# Side-chain swaps in a nanobody designed against endoribonuclease L-PSP

The target is endoribonuclease L-PSP from the Terrabacteria group: MVAELKSVGPYSLYRWAGDLLFISGQLPINPHTGLLEEGFKDQCARSLSNIQTILEGEGLTLNDIVKLTVLVDDLEDFNEVNEVFEEVFDQPYPSRSTFEAARLPKDALIEIEAIAIKS

The starting nanobody, numbered sequentially like the target: EVQLAESGGGLVEPGGSLRLSCAASGRISSILESGWGRQAPGKQRELVATIFGFGSSTYVDSVKGRFTISRDNAKNTVYLQMNSLKPEDTAVYYCNADVVDRDGTIYLSWGQGTQVTVSS

A model of the two together, with the target as the first chain:
Amino acid sequence: MVAELKSVGPYSLYRWAGDLLFISGQLPINPHTGLLEEGFKDQCARSLSNIQTILEGEGLTLNDIVKLTVLVDDLEDFNEVNEVFEEVFDQPYPSRSTFEAARLPKDALIEIEAIAIKS
Amino acid sequence: EVQLAESGGGLVEPGGSLRLSCAASGRISSILESGWGRQAPGKQRELVATIFGFGSSTYVDSVKGRFTISRDNAKNTVYLQMNSLKPEDTAVYYCNADVVDRDGTIYLSWGQGTQVTVSS
Repeated sequence: MVAELKSVGPYSLYRWAGDLLFISGQLPINPHTGLLEEGFKDQCARSLSNIQTILEGEGLTLNDIVKLTVLVDDLEDFNEVNEVFEEVFDQPYPSRSTFEAARLPKDALIEIEAIAIKS
Repeated sequence: EVQLAESGGGLVEPGGSLRLSCAASGRISSILESGWGRQAPGKQRELVATIFGFGSSTYVDSVKGRFTISRDNAKNTVYLQMNSLKPEDTAVYYCNADVVDRDGTIYLSWGQGTQVTVSS
């Protein structure tokens, strides 16, 4: 069976605009179970893993990300975002906005969207 | 196209150790996420350990500190080192992986399973 992340509404999972790849925000849903991961750090890693899956399907890697937008349910988790990103990304790091959302879909603790570039 | 083969299961005494292996074969470009699940008799399959494509790992609480997932990308093989085994760990263990083939298609694959029995 092909492992595939899919949009569940009237939006694309990702779209190319020239050399830029715009990736819709990824909830930390485990594609193998259909469930949210437990705990903030595992959710953060899962959202990044879902982004990685999309990138690899288009022949890109996490190193091709130029912008991340990180939505959290509670900014008290800001340092945990940094901890996970330090483990995942090599320098130079993607540019980034991080802010608190009143509520995320499915009561997720985090959602991450990305813009990547094809060189 | 892509196949996963588990090995390393067996019978072990409580407190013992086993190392499970899961070798992926076929037209593989890379392995993204991989992991191990287990299913005890009369229970649903549960995920036990995951290793992400970027190398971070997660574990279900019942195995934290006892099990370690790792990967050898050169061999396309995922391992589960199981220490301090308990009777409650008795189950069929299944590996899974998200595999990118050489055409860029991503497959979720599961192996056939290997039996682990923890009993005196």

All structures here were computed rather than measured, and each change in binding reflects how a prediction model rated that variant's interface.

## Round 1: T105E

The binder's T105, in CDR3, had no consistent contact with the target. With glutamate there, predicted affinity was essentially unchanged. E105 found no partner either, which probably explains why the added charge mattered so little. The starting design remained the running best.

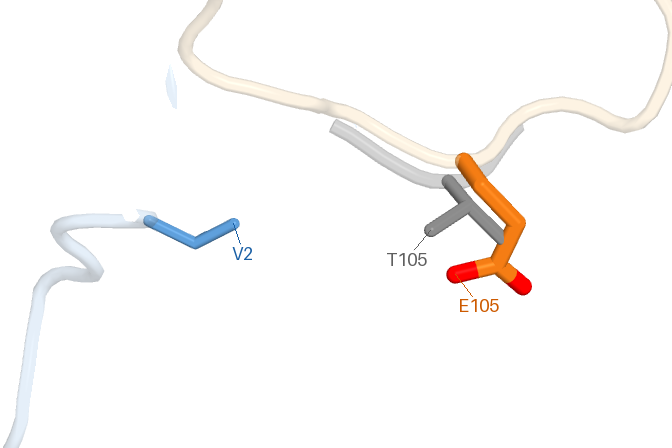
T105E near target V2, with the old side chain in gray, the new one in orange and target residues in blue. Throughout, dashed lines are the polar contacts of just the one model drawn; the text goes by what most predictions agree on, which may be fewer bonds.

## Round 2: F54L

In CDR2, F54 rested against target A45, L48, S49, L62 and V88, a largely nonpolar helical patch. Leucine was predicted to destabilize the complex severely and was discarded. The variant could not be placed reliably on the target. Although hydrophobic, leucine may be too small to cover the surface that the ring spanned.

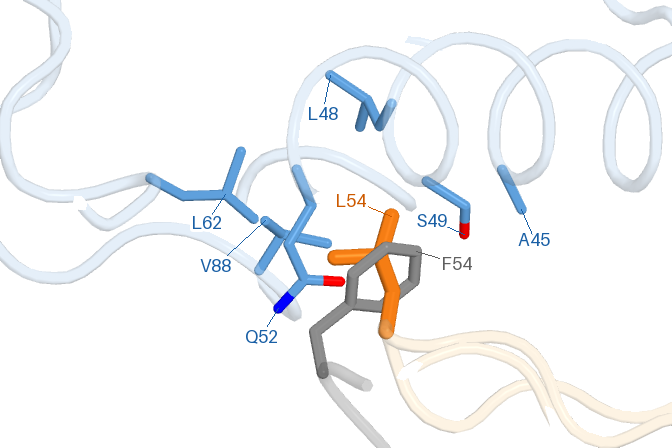
F54L with target A45, L48, S49, L62 and V88.

## Round 3: S30R

S30 in CDR1 only grazed target E56. The arginine variant scored far below the running best and was dropped. The binder adopted a different pose, with R30 lying against target V88 and hydrogen-bonding to its backbone. The long side chain may have been hard to accommodate in the original orientation.

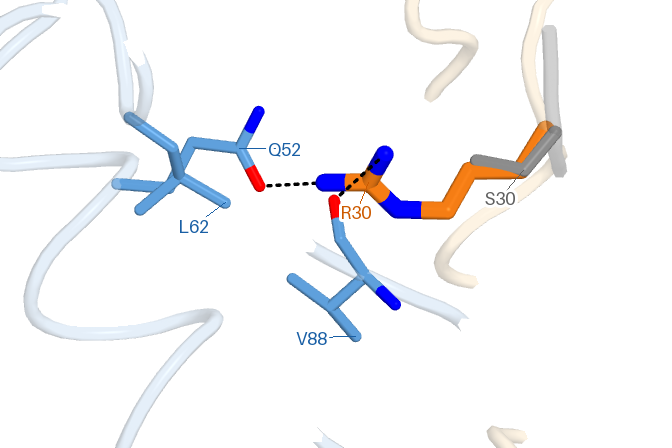
S30R with target Q52, L62 and V88, the old binder superimposed on the new pose.

## Round 4: L108G

The CDR3 residue L108 leaned on H32 in a target loop. Glycine scored about level with it, and leucine stayed. G108 lost the histidine contact and merely brushed target V2, suggesting that this side chain contributed little.

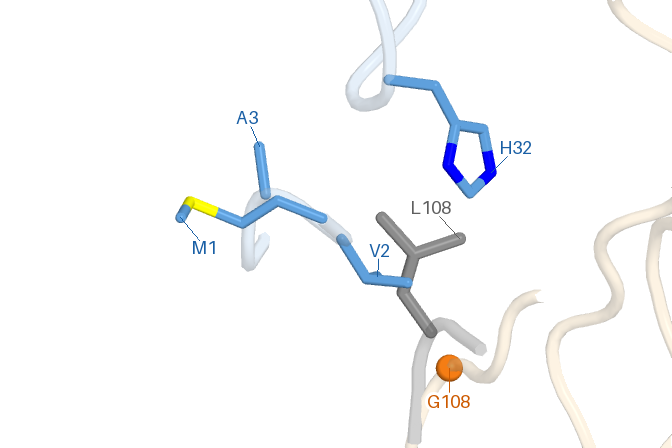
L108G with target M1, V2, A3 and H32.

## Round 5: F54Q

This swap put glutamine in place of the CDR2 ring that covered target A45, L48, S49, L62 and V88. The variant was expected to be a much weaker binder and was rejected. No dependable binding arrangement emerged. A flexible, polar amide is probably a poor substitute for a broad ring against these mostly nonpolar residues.

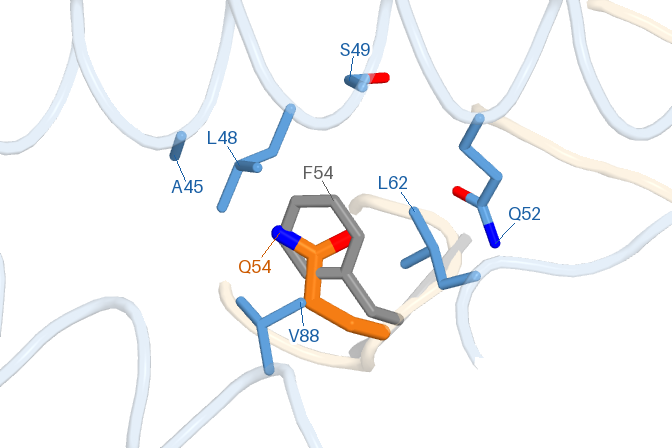
F54Q with target A45, L48, S49, L62 and V88, the variant superimposed on the earlier pose.

## Round 6: G53R

G53 in CDR2 made only glancing contact with target Q52. Arginine lowered the predicted affinity, so glycine was kept. In an altered pose, R53 touched target A45, hydrogen-bonded through its own backbone to D42, and bonded to the backbone of E87. The original fit may have needed glycine's small size or flexibility next to the binder's F54.

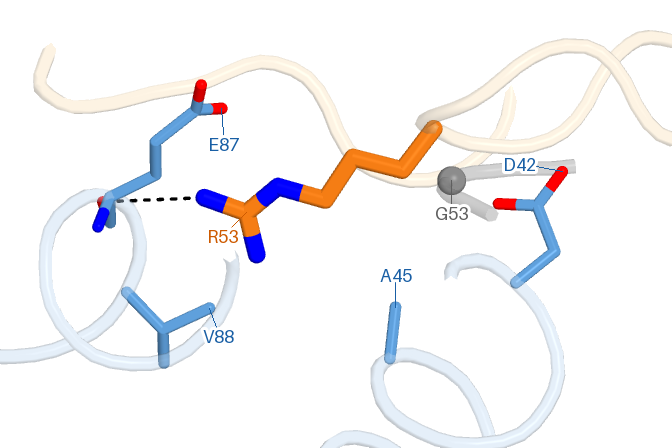
G53R with target D42, A45, E87 and V88, the old binder superimposed on the new pose.

## Round 7: S56I

The binder's S56, also in CDR2, scarcely reached target E87. Isoleucine was predicted to stabilize the complex, and this variant became the running best. I56 settled against target A45 and E87. Its branched hydrocarbon probably extended the nonpolar contact around the binder's F54, since even glutamate offers methylene groups to rest against.

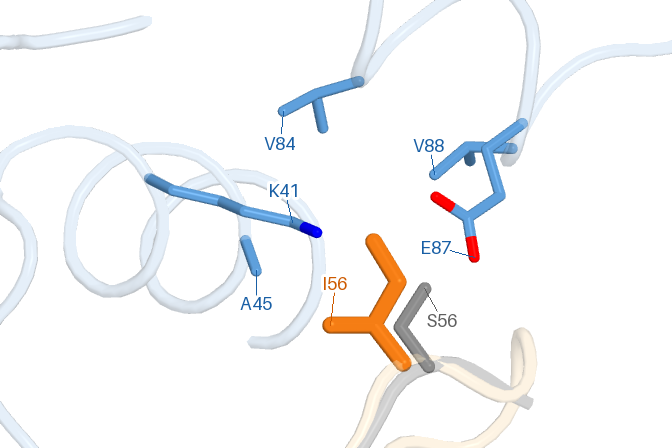
S56I with target K41, A45, V84, E87 and V88.

## Round 8: I106L

In the running best, I106 of CDR3 lay against target T53. Its isomer leucine was inferior by the score and was not retained. L106 formed a backbone-to-backbone hydrogen bond with target A3 but lost the T53 contact. Branching close to the backbone may have suited this spot better.

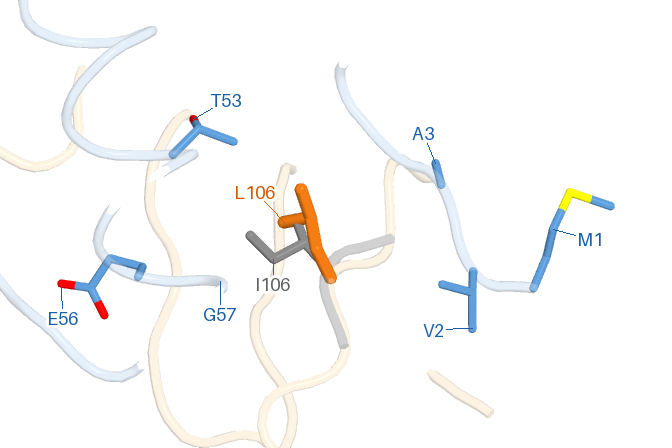
I106L with target A3, T53, E56 and G57.

## Round 9: F54H

Histidine replaced the binder's F54, which now contacted target A45, L48, S49 and V88. Predicted affinity was lower, and phenylalanine stayed.

H54 kept those contacts, hydrogen-bonded to the backbone of target A45, and used its own backbone to bond to Q52. The binder's I56 gained target V84 and V88, while I106 lost T53. Histidine cost less than leucine or glutamine had, suggesting that a flat ring preserved the fit, although a larger, nonpolar ring suited it best.

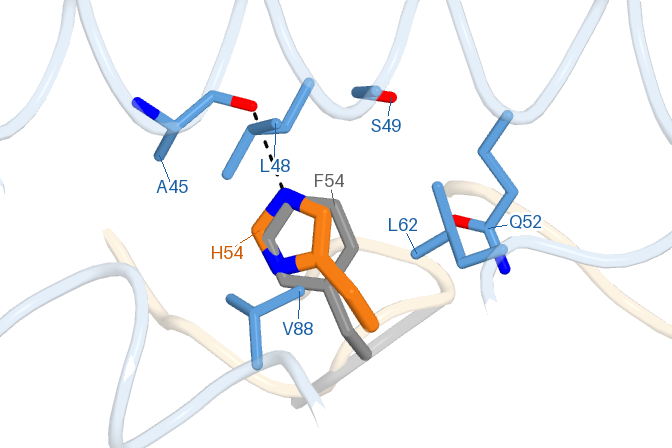
F54H with target A45, L48, S49, Q52 and V88.

## Round 10: S30G/L32R/I56T

In CDR1, S30 now hydrogen-bonded to target E56, and L32 sat against Q52, T53 and E56. In CDR2, I56 contacted target A45 and E87. The triple swap scored below the running best and was set aside.

Neither G30 nor R32 held a lasting contact. T56 hydrogen-bonded to target E87, and the backbone of the binder's S57 bonded to K41. These bonds apparently did not repay the lost contacts, though no single swap could be blamed.

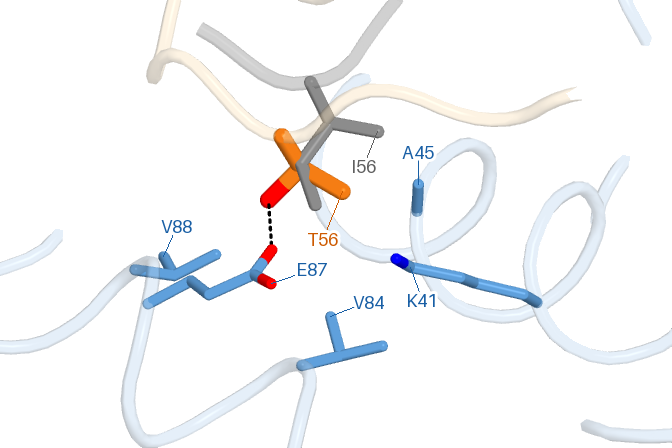
I56T with target K41, A45, V84, E87 and V88.

## Round 11: E33L/D98S/I106N

The CDR1 residue E33 formed a salt bridge with target R46. In CDR3, D98 hydrogen-bonded to target H32, and I106 touched T53. Together the swaps were predicted to destabilize the complex greatly, and none was kept. The binder's placement became uncertain. Losing the charge pair is a plausible cause, but the other two changes could have contributed.

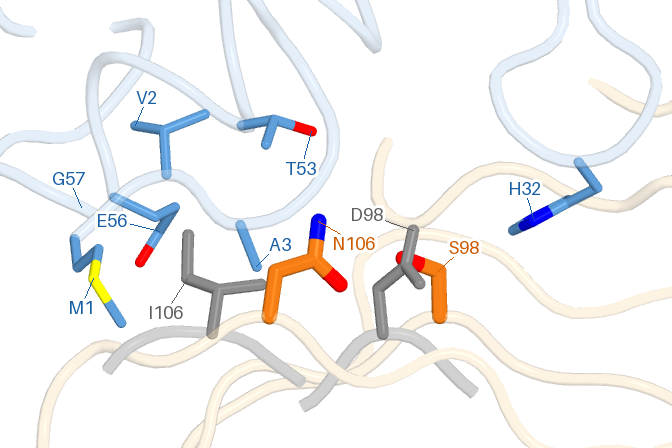
I106N and D98S with target H32, T53, E56 and G57.

## Round 12: T58I/D98A/I106L

T58 in CDR2 rested on target D42, while in CDR3, D98 bonded to target H32 and I106 met T53. The combination scored roughly the same as the running best, which stayed in place.

I58 kept D42, A98 only skimmed H32, and L106 touched T53 and A3, bonding to the A3 backbone. The binder's N96, V100 and Y107 gained contacts with target H32, E56 and V2, respectively. Since I106L alone had been unfavorable, the other swaps may have offset it.

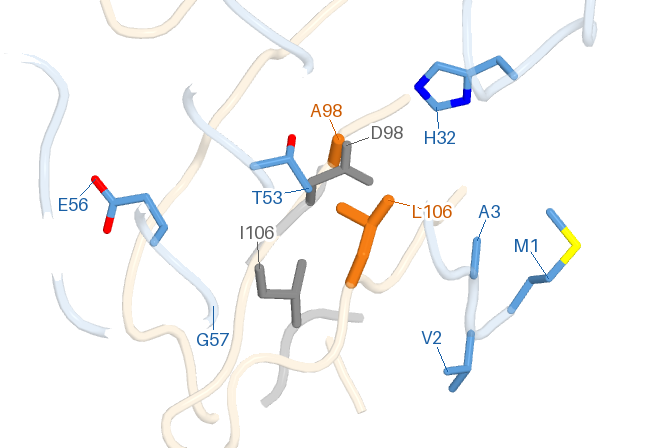
I106L and D98A with target A3, H32, T53 and E56.

## Round 13: T50D/F52Q/I106S

In CDR2, T50 lay just within reach of target R46, and F52 covered A45, R46 and S49. In CDR3, I106 contacted target T53. Predicted affinity fell steeply with the three swaps, which were abandoned. No trustworthy pose was found. Making two hydrophobic residues polar probably removed important packing, although their effects could not be separated from that of the new charge.

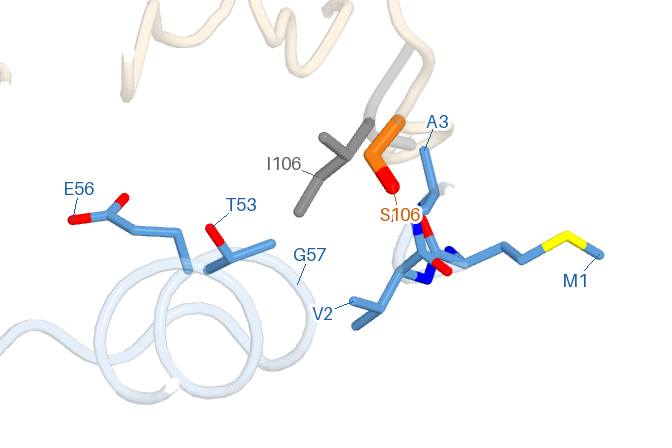
I106S with target A3, T53, E56 and G57, the variant superimposed on the earlier pose.

## Round 14: T58I

Here the CDR2 threonine resting on target D42 was swapped on its own. The variant was superior by the score and became the running best, now carrying S56I/T58I. I58 touched the same target residue, so the contacts did not explain the gain. The larger hydrocarbon may simply have fitted more closely.

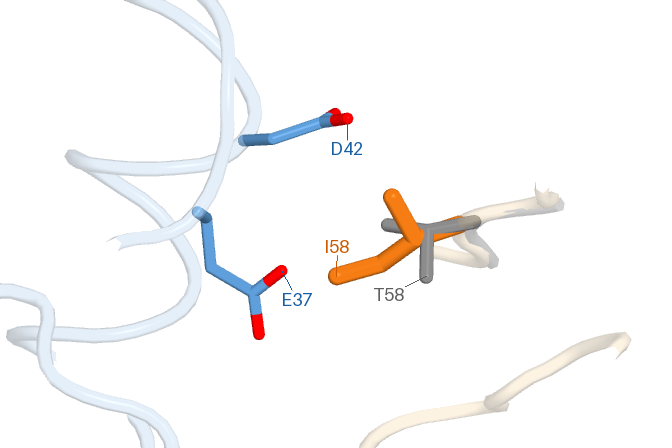
T58I with target E37 and D42.

## Round 15: V100Y

V100 in CDR3 made marginal contact with target E56. The tyrosine variant was expected to be a weaker binder and went no further.

Y100 lay against target E56. The binder's E33 gained a hydrogen bond to target S49, and F54 reached Q52. I106 formed a backbone bond with target A3 but lost its contact with G57. The bulky ring may have displaced CDR3, though these mostly added contacts did not clearly account for the decline.

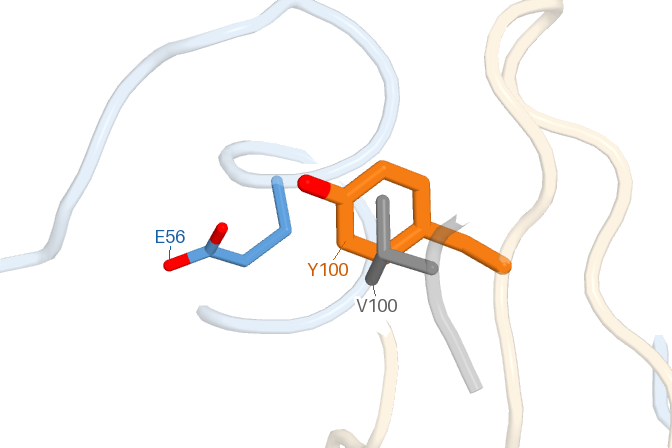
V100Y with target E56.

## Round 16: Y107H

The CDR3 residue Y107 had no persistent target partner. Histidine left predicted affinity about where it was, and tyrosine was retained. H107 also stayed clear of the target, although neighboring I106 picked up target E56. The identity of this ring seemed to matter little.

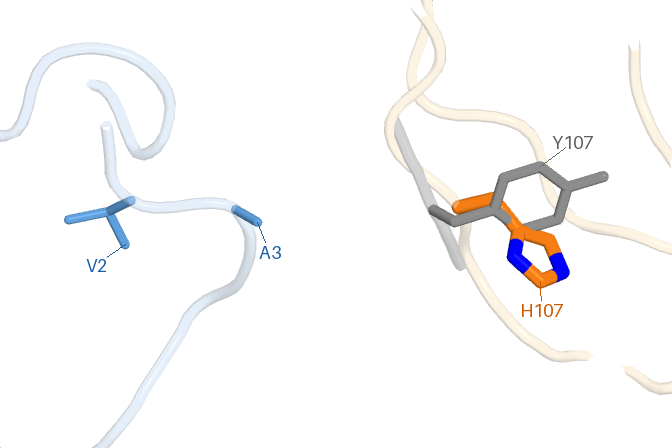
Y107H near target V2 and A3.

## Round 17: I58K

Lysine replaced the CDR2 isoleucine lying against target D42. It scored neither clearly above nor below the running best, so I58 remained. K58 preserved the D42 contact and added a salt bridge to target E37. Its methylene chain may have stood in for isoleucine, while an exposed salt bridge often gains little over leaving both charges in water.

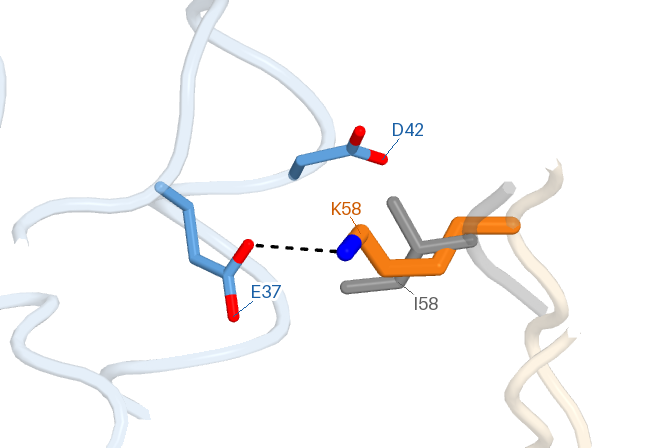
I58K with target E37 and D42.

## Round 18: S57T/D98G/G104N

S57 in CDR2 had no regular target contact. In CDR3, D98 hydrogen-bonded to target H32, and G104 grazed G57. Predicted affinity was higher with all three swaps, and they were carried into the running best.

N104 now rested against target G57, while T57 and G98 lightly touched D42 and H32, respectively. The binder's E33 gained a hydrogen bond to target H32, N96 moved against that histidine, and V100 met E56. Removing the aspartate may have let its neighbors close around H32, but the gain could be credited only to the set.

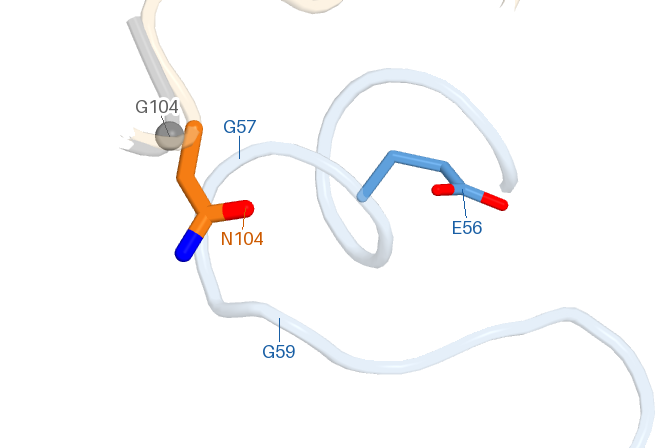
G104N with target E56, G57 and G59.

## Round 19: N96Q/G98T/L108S

All three CDR3 residues bordered target H32, N96 closely and G98 faintly. L108 also contacted target A3 and P31 and shared a backbone hydrogen bond with M1. The swaps were predicted to leave the complex about as stable as before and were not adopted.

Q96 kept H32, whereas T98 and S108 only brushed it. The binder lost the contacts from L47 to target T33 and from N104 to G57, along with the backbone bond from I106 to A3. Its D61 also approached the like-charged target E38. The contacts did not explain why these changes cost so little.

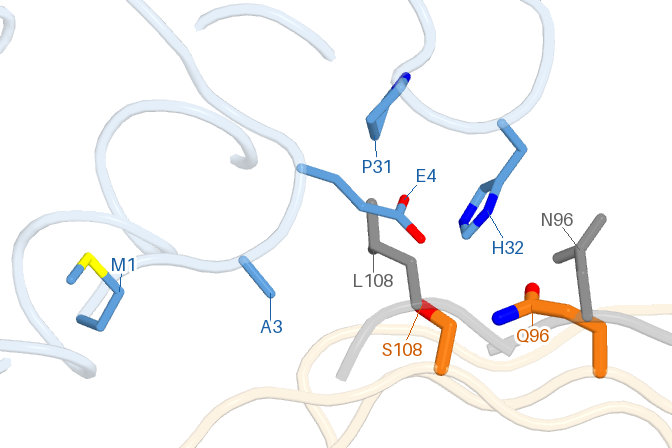
L108S and N96Q with target M1, A3, P31 and H32.

## What the predictions favor for this target

The best design came from round 18 and carried S56I/S57T/T58I/D98G/G104N. It scored far above the start, with a confidently predicted interface.

Its sequence was: EVQLAESGGGLVEPGGSLRLSCAASGRISSILESGWGRQAPGKQRELVATIFGFGITIYVDSVKGRFTISRDNAKNTVYLQMNSLKPEDTAVYYCNAGVVDRDNTIYLSWGQGTQVTVSS

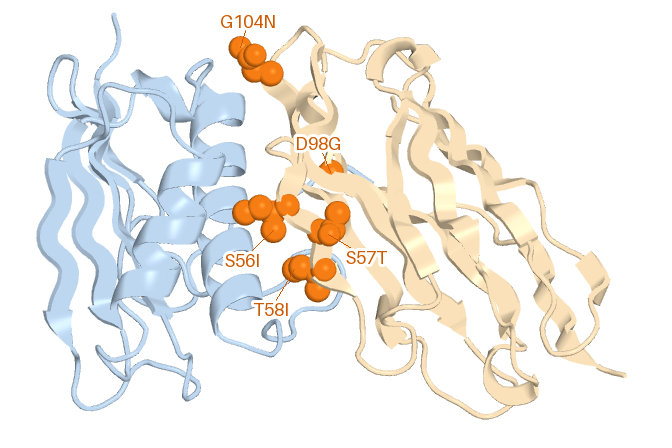
The final complex, with the target in pale blue, the binder in pale orange and side chains that differ from the start as orange spheres.

The predictions favor a nonpolar CDR2 surface against the target's helices. The clearest preference is for phenylalanine at binder position 54, over target A45, L48, S49, L62 and V88. Isoleucine at 56 extends that surface toward target E87, and position 58 suits isoleucine or lysine against D42. Isoleucine is also preferred to leucine at 106, beside target T53 and G57.

The binder's L32 against target Q52, T53 and E56, its F52 across A45, R46 and S49, and its E33 salt bridge to R46 all appear worth preserving, although each was changed only in combination. T57, G98 and N104 are favored as a group, while positions 105, 107 and 108 tolerated the swaps tried.

The predictions argue against arginine at binder positions 30 and 53, tyrosine at 100, and smaller or more polar residues at 54. On this target, they reward close nonpolar fit more consistently than extra hydrogen bonds or charges.